# Side-chain changes in a minibinder against a putative zinc protease

The target is a putative ATP-dependent zinc protease domain-containing protein from Bacteriovoracaceae.

Target sequence: MNQSYILAKEIREHRIDVKETKQDCEFVGWREEVSLPDFKLKNLKAKIDTGAKTSALHADNIEIVSVKGKKFVKFTFTSESGEHHTIKSPFIVERSIRSSNGDKTIRPVVKTEIKMGKHCFDIEVTLINRGMMGFKMLIGREALIGRFLINPAKHNLLKPKKES

Starting binder: RDRVDELIDVVVEFLLRNREVTVEELRRRQAELIRELRENGFVVLAALPGEDGGLQLAVALDDKPSREVEAQILIYEEDGRLTAVINRRRQ

The two are predicted to dock like this:
């Protein structure tokens, strides 16, 4: 009955979709420390942001280049400690993304592995120069749905709790 | 019989009543959804705005002393459609 009811709603022309996830969902807080192993980025402070569909990473010197007919995105990331990382990642697509102030920007998209606690999985990440942002990474709902529940009263729930 | 099925029913009814409004207006009407959830025995533990005009609710499936988050309702606009996703904690 539940599945039939949901399916009927999804097919109807009422502009409404309702979906349920039944996987084990671990908690995350409103911010977490994450890693992007392909980019060699560790202990990256990320805001959990269900308002954004696609995750975002602050990047400088964003350039799309071609190598042997294949497109890549070159960019730099500067950690909070001032360490510079130069990264080249396969280009996926450019996407028109609306910012919180209503402006649309065209941003390159890359695909990379993210490590969030014990979970490792691939995400799409838009690259944008956000200037002096409080968080250089945002984790969007595509990465969260089906994987995590958000507890907005807490933070860094995925960090190991024990000291050995 | 499943509390999450009942949660879905409340959300579906809310979306059907509000199918013609923008997601931004829907967020302004979140008090209506919260009231209906409470009337059906759910506890709304937190409500967060979405940057794209959607809303996020964290709920407990019944009124128990721990009041742990047991399910999450995300409502947003995608491809011209109002979409709700219900995430549940597996027991």
């Amino acid at each position: 009955m539940n599945q039939s009811y949901i399916l009927a709603k999804e097919i109807r022309e009422h502009r409404i979709d309702v979906k349920e996830t039944k996987q084990d969902c671990e908690f995350v807080g409103w911010r977490e420390e994450v890693s992007l192993p392909d980019f060699k980025l560790k202990n990256l402070k990320a805001k959990i942001d269900t308002g954004a569909k696609t995750s975002a990473l602050h990047a400088d010197n964003i350039e799309i280049v071609s190598v042997k007919g294949k497109k890549f995105v070159k960019f730099t990331f500067t950690s909070e400690s001032g360490e510079h990382h130069t990264i080249k990642s396969p280009f996926i697509v450019e996407r028109s993304i609306r910012s919180s102030n209503g402006d649309k920007t065209i941003r390159p998209v890359v695909k990379t592995e993210i490590k969030m606690g014990k979970h490792c999985f691939d995400i799409e990440v838009t690259l944008i120069n956000r200037g002096m942002m409080g968080f250089k990474m945002l984790i969007g709902r595509e990465a969260l749905i089906g994987r995590f529940l958000i507890n907005p009263a807490k933070h860094n729930l995925l960090k190991p709790k024990k000291e050995s | 019989r499943d509390r999450v099925d009942e949660l879905i029913d409340v959300v579906v009814e809310f979306l059907l009543r509000n199918r013609e409004v923008t997601v931004e207006e829907l967020r302004r009407r979140q008090a209506e959804l919260i009231r209906e959830l409470r009337e059906n025995g759910f506890v709304v533990l937190a409500a967060l705005p979405g940057e794209d005009g959607g809303l996020q609710l964290a709920v407990a499936l019944d009124d128990k002393p721990s009041r742990e988050v047991e399910a999450q309702i995300l409502i947003y606009e995608e491809d011209g459609r109002l979409t709700a996703v219900i995430n549940r904690r597996r027991q």

All structures and outcomes here are computed predictions, and none has been checked by experiment.

## The binder's sheet and first helix

The first candidate combines Tyr76→Asp and Glu78→Asp in binder strand 3 and is predicted to impair binding. In the starting design, Tyr76 rests against target Arg141 and Ile145, while Glu78 forms a salt bridge with target Lys53. The candidate has no reliable bound pose. Aspartate probably lacks the necessary surface or reach, although the two effects cannot be separated. The starting design remains the template, the best design so far, on which the next candidate is built.

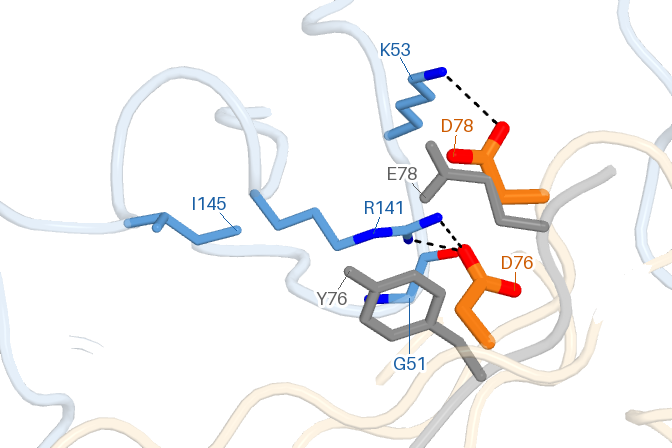
Tyr76→Asp and Glu78→Asp, with old side chains gray, new ones orange, and target Gly51, Lys53, Arg141 and Ile145 blue. These views use one predicted model apiece and draw its polar contacts as dashes; the text goes by what most predictions agree on, which may be fewer bonds.

Together, Val4→Pro and Asp9→Arg in helix 1 are predicted to be neutral. Binder Val4 only grazes target Glu20, and Pro4 makes no lasting contact, nor does either residue at position 9. Such peripheral placement may explain the tolerance. Neither change is kept.

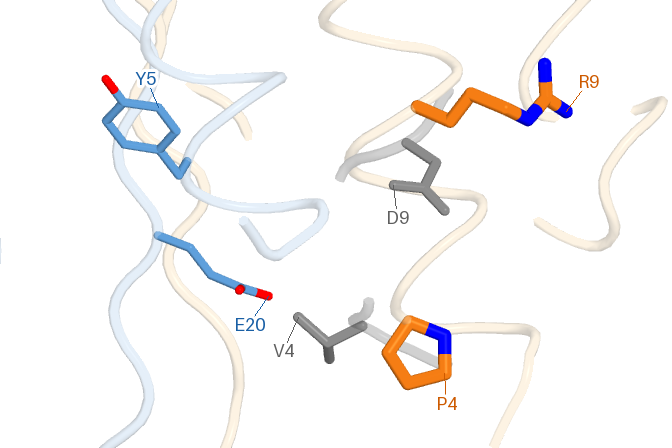
Val4→Pro and Asp9→Arg, with target Tyr5 and Glu20.

With Glu78→Arg in strand 3 and Leu82→Phe in strand 4, computed binding goes down. In the template, binder Leu82 hydrogen-bonds backbone to backbone with target Arg15 and Asp17, but the candidate cannot be placed with confidence. Arg78 would bring a positive charge toward target Lys53, a plausible source of repulsion, though the bulkier Phe82 may also contribute.

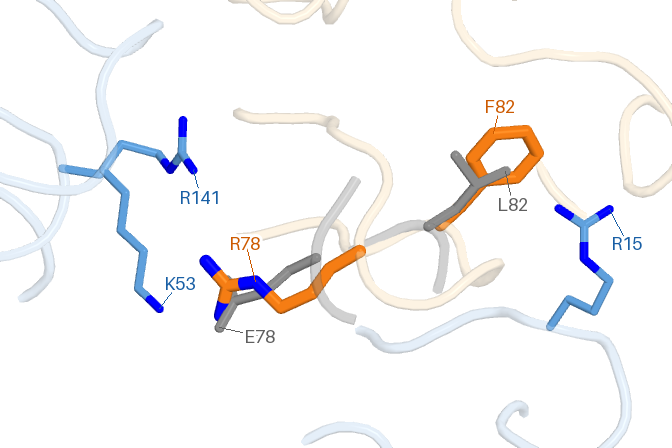
Glu78→Arg and Leu82→Phe, with target Arg15, Lys53 and Arg141.

## The C-terminal loop and the helix 1 region

Arg90→Ala, in the C-terminal loop, is predicted to be beneficial and enters the template. Alanine still touches target Asp24 but gives up arginine's salt bridge to it. Elsewhere, binder Asp5 gains a salt bridge with target Lys9. The lost ion pair may not repay the cost of immobilizing and desolvating a long side chain.

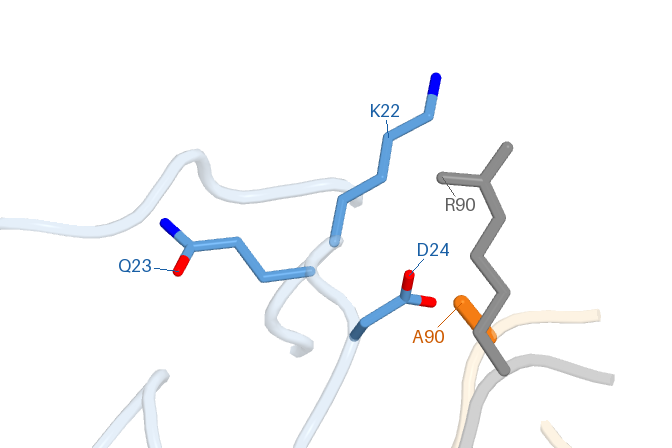
Arg90→Ala, with target Lys22, Gln23 and Asp24.

The candidate carrying Arg19→Val, in the loop after helix 1, is inferior by the score. Valine preserves the contact with target His14 and adds one with target Ile16. However, binder Leu16 loses its own contact with that isoleucine, and binder Val4 and Asp5 disengage from target Glu20 and Lys9, respectively. These losses along the helix may outweigh the local gain.

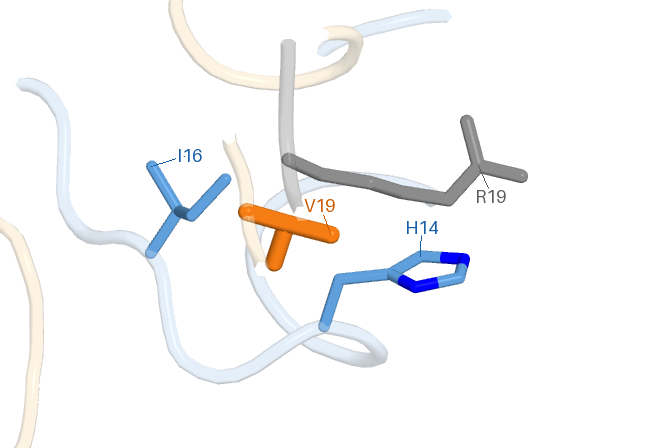
Arg19→Val, with target His14 and Ile16.

Val4→Met in helix 1 is predicted to stabilize the complex and is carried forward. Both side chains lie against target Glu20 in this background, and the longer, flexible methionine may fit its aliphatic portion better. Other contacts also rearrange, with binder Ala46 reaching target Ala153 and binder Leu48 reaching target Trp30, so the benefit need not be local.

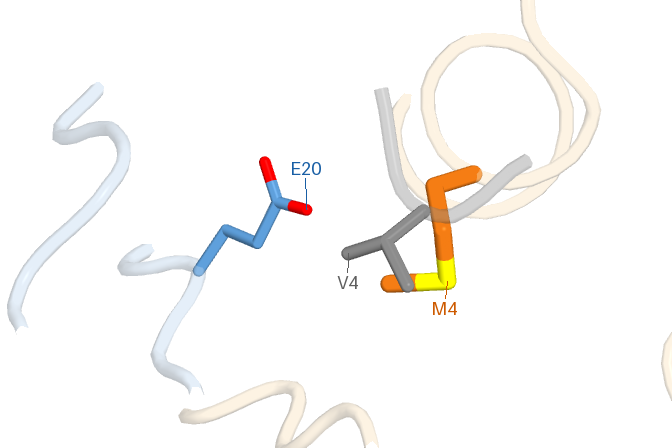
Val4→Met, with target Glu20.

Further along the helix, Leu16→Val is predicted to be strongly deleterious. The template's leucine contacts target Ile16, whereas the valine candidate has no dependable pose. Valine is shorter, β-branched and less suited to a helix, so either lost reach or a disturbed helix could be responsible.

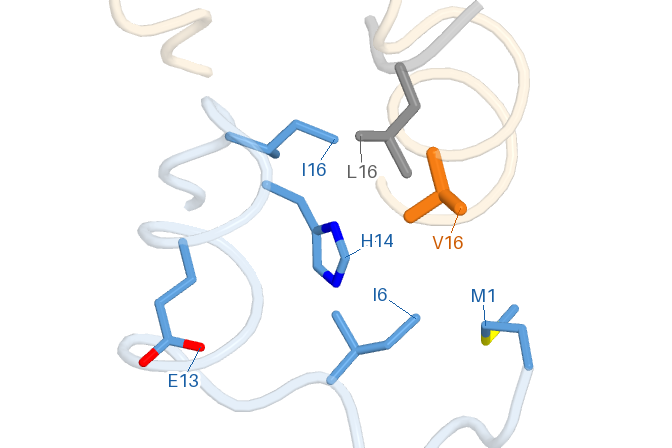
Leu16→Val, with target residues including Glu13, His14 and Ile16.

Computed binding falls sharply with Arg89→Phe in the C-terminal loop. Binder Arg89 lies against target Phe27, and no convincing complex emerges after the change. Arginine can offer an aromatic ring both a flexible chain and a cation–π interaction, which another ring may be unable to replace.

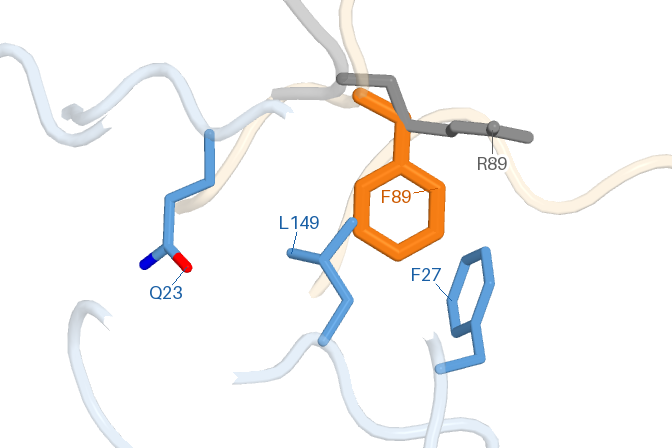
Arg89→Phe laid onto the earlier pose, with target Gln23, Phe27 and Leu149.

Ile8→Ala in helix 1 is predicted to destabilize the complex greatly. Binder Ile8 packs against target Glu20, and with alanine the binder's placement becomes uncertain. Since alanine suits helices well, the likelier problem is lost nonpolar bulk.

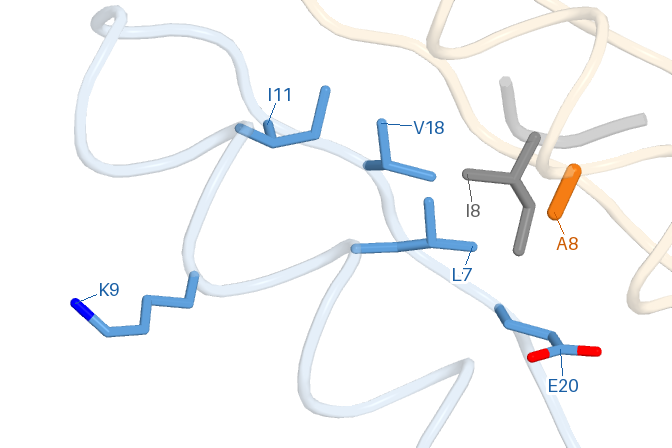
Ile8→Ala, with target residues including Ile11, Val18 and Glu20.

At the same position, Ile8→Pro is predicted to impair binding. Proline only brushes target Glu20, and binder Met4 loses its contact there too, again suggesting a need for isoleucine's bulk. The contacts do not explain why proline, usually a helix breaker, costs less than alanine.

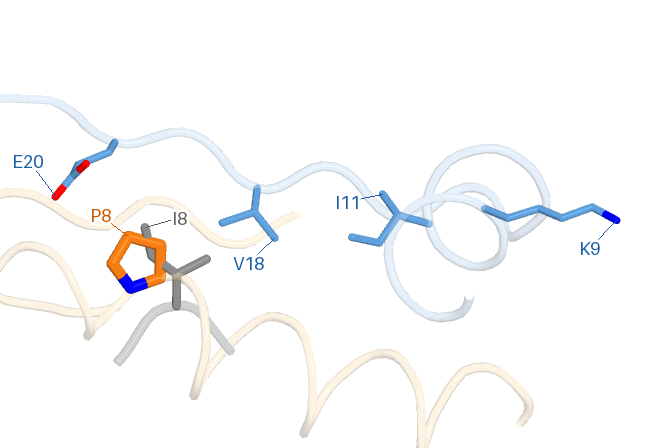
Ile8→Pro, with target Lys9, Ile11, Val18 and Glu20.

## Strands 3 and 4

Arg81→Gln in strand 4 is far inferior by the score. Despite the nearby like charge of target Arg12, the binder's arginine packs against target Arg12 and Arg15 and hydrogen-bonds to the backbone of target His14 and Ile16. Glutamine yields no trustworthy pose, perhaps because it lacks the length and hydrogen-bond donors to sustain this arrangement.

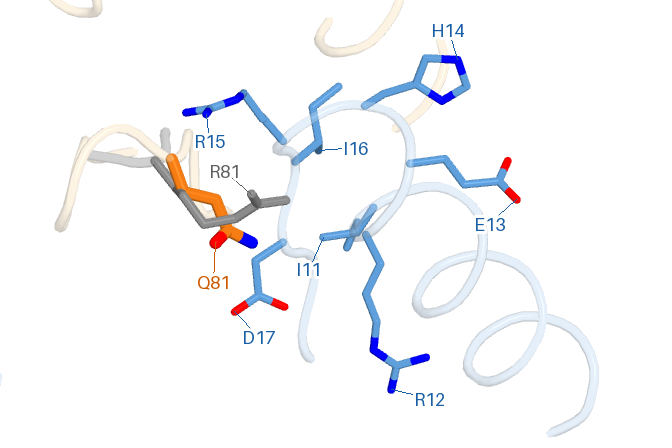
Arg81→Gln, with target residues Ile11 through Asp17.

The charge reversal Glu77→Lys in strand 3 is predicted to be deleterious. The backbone of binder Glu77 hydrogen-bonds to target Arg141, whereas Lys77 scarcely meets that residue. The added positive charge may discourage the arginine's approach.

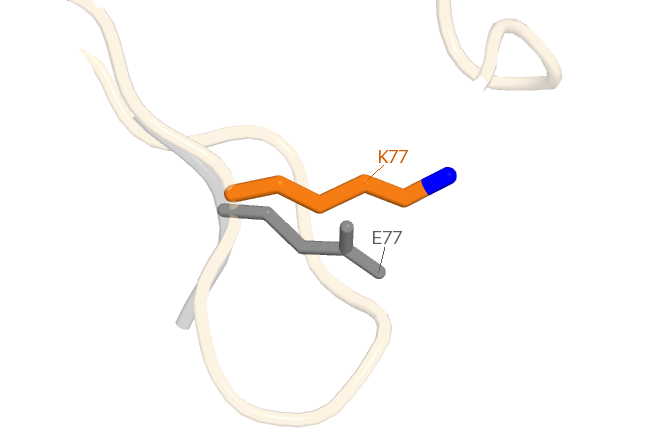
Glu77→Lys, with no target residue near enough to be drawn.

Pairing Val12→His in helix 1 with Asn87→Gly in strand 4 is predicted to improve binding greatly, and both join the template. Histidine retains valine's contact with target Val18. Glycine gives up hydrogen bonds to target Thr21 and Gln23 and most of the contact with target Leu149. Meanwhile, binder Ala58, Gln72 and Leu74 gain contacts with target Asn151, Phe27 and Ile145, respectively. Removing a side chain may let the sheet settle closer, but this candidate alone cannot assign the credit.

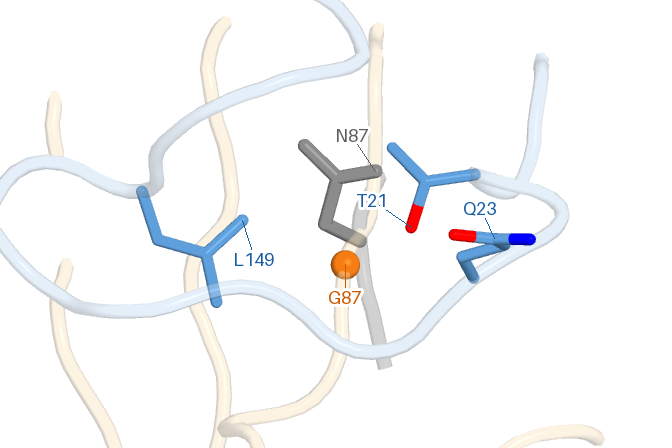
Asn87→Gly, with target Thr21, Gln23 and Leu149.

When Gly87→Asn is made with binder His12 retained, computed binding drops steeply. The pose shifts: asparagine now touches target Ile145 and hydrogen-bonds to the backbone of target Gly146 and Phe148, while binder Met4 and Ile8 leave target Glu20. This reversal isolates glycine as important alongside His12, probably for its small size or backbone freedom.

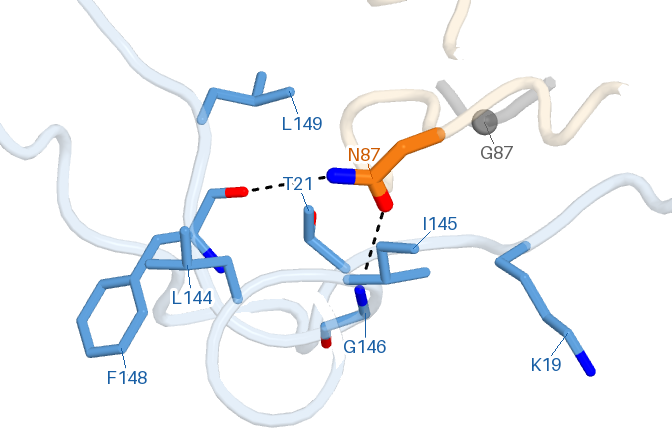
Gly87→Asn, with the old binder laid onto the new pose and target residues including Ile145, Gly146 and Phe148.

Leu82→Tyr in strand 4, combined with Ala90→Arg in the following loop, is predicted to destabilize the complex. Tyrosine preserves the backbone pairing and adds contact with target His14. Arginine regains the salt bridge to target Asp24 but loses the packing and backbone hydrogen bond that alanine now makes with target Cys25. That trade fits the earlier preference for alanine, although tyrosine could share the blame.

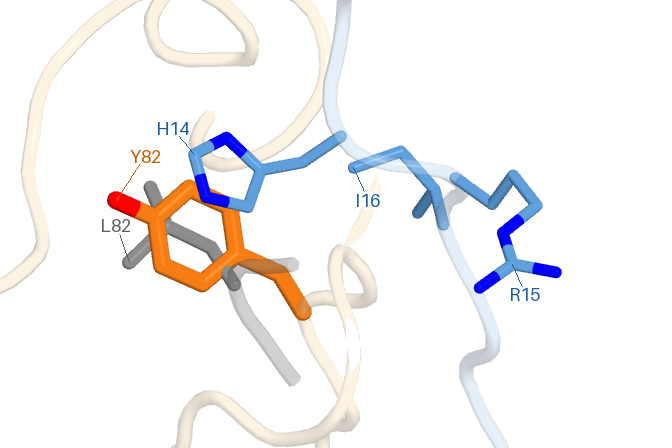
Leu82→Tyr, with target His14, Arg15 and Ile16.

## Strand 2 and the preceding loop

Glu51→Asp leaves computed binding essentially unchanged. Either acid in this binder loop forms a salt bridge with target Lys47, suggesting that the flexible lysine accommodates both lengths. The template keeps glutamate.

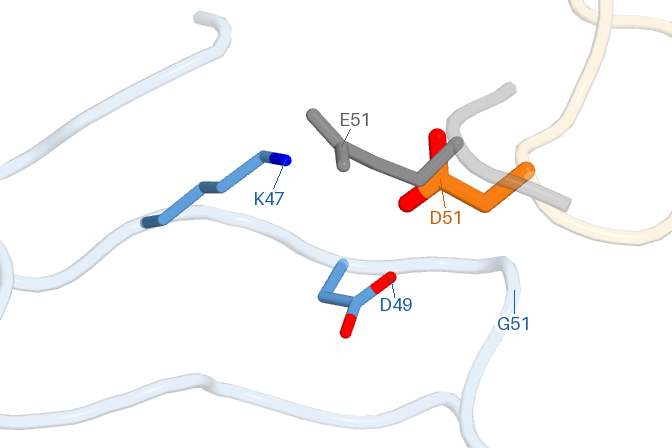
Glu51→Asp, with target Lys47, Asp49 and Gly51.

In strand 2, Gln56→Thr is predicted to impair binding severely. Threonine keeps the hydrogen bond to target Thr50, but its packing moves from there to target Ile150. Binder Ala58 and Gln72 also lose their contacts with target Asn151 and Phe27, respectively. The shorter, branched side chain may alter how the sheet sits.

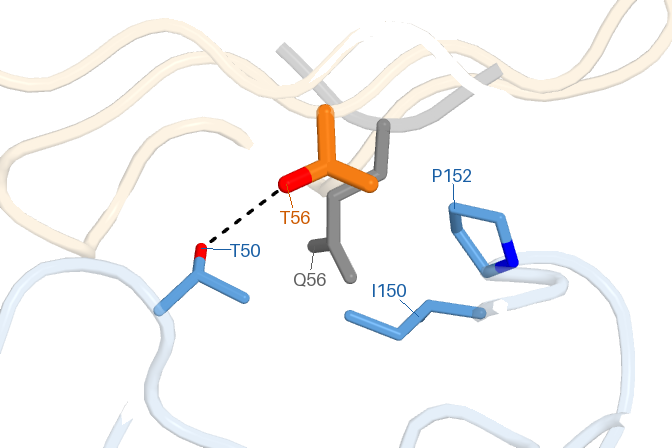
Gln56→Thr, with target Thr50, Ile150 and Pro152.

## The interface as a whole

The best design overall carries Val4→Met, Val12→His, Asn87→Gly and Arg90→Ala. It is far superior to the start by the score, and its interface is predicted with confidence.

Final binder: RDRMDELIDVVHEFLLRNREVTVEELRRRQAELIRELRENGFVVLAALPGEDGGLQLAVALDDKPSREVEAQILIYEEDGRLTAVIGRRAQ

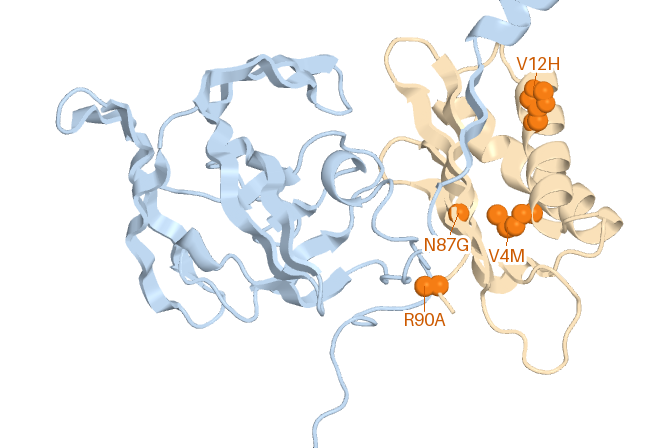
The final complex, with the target pale blue, the binder pale orange and side chains that differ from the start as orange spheres.

The predictions favor a binder that pairs with the target's backbone. Binder Leu82, Ala84 and Ile86 hydrogen-bond along target Arg15 to Thr21, and binder Arg88 and Ala90 extend the pairing to target Cys25. Along this binder segment, the preferred residues are arginine at 81 and 89, glycine at 87 and alanine at 90.

On helix 1, the models favor sizable nonpolar side chains: Met4 and Ile8 against target Glu20, and leucine at 16, beside the Leu15 that covers target Ile16. On the sheet, they favor Gln56 against target Thr50. They also support keeping binder Tyr76 against target Arg141 and Ile145 and binder Glu78 near target Lys53, although neither is varied alone. Either acid serves at binder position 51.

The changes to avoid, by these predictions, are shorter side chains at binder positions 8, 16, 56 and 81, valine at 19, lysine at 77, asparagine at 87 and phenylalanine at 89. An extra side-chain hydrogen bond or salt bridge does not guarantee better computed binding, so each is best judged together with the contacts gained and lost elsewhere.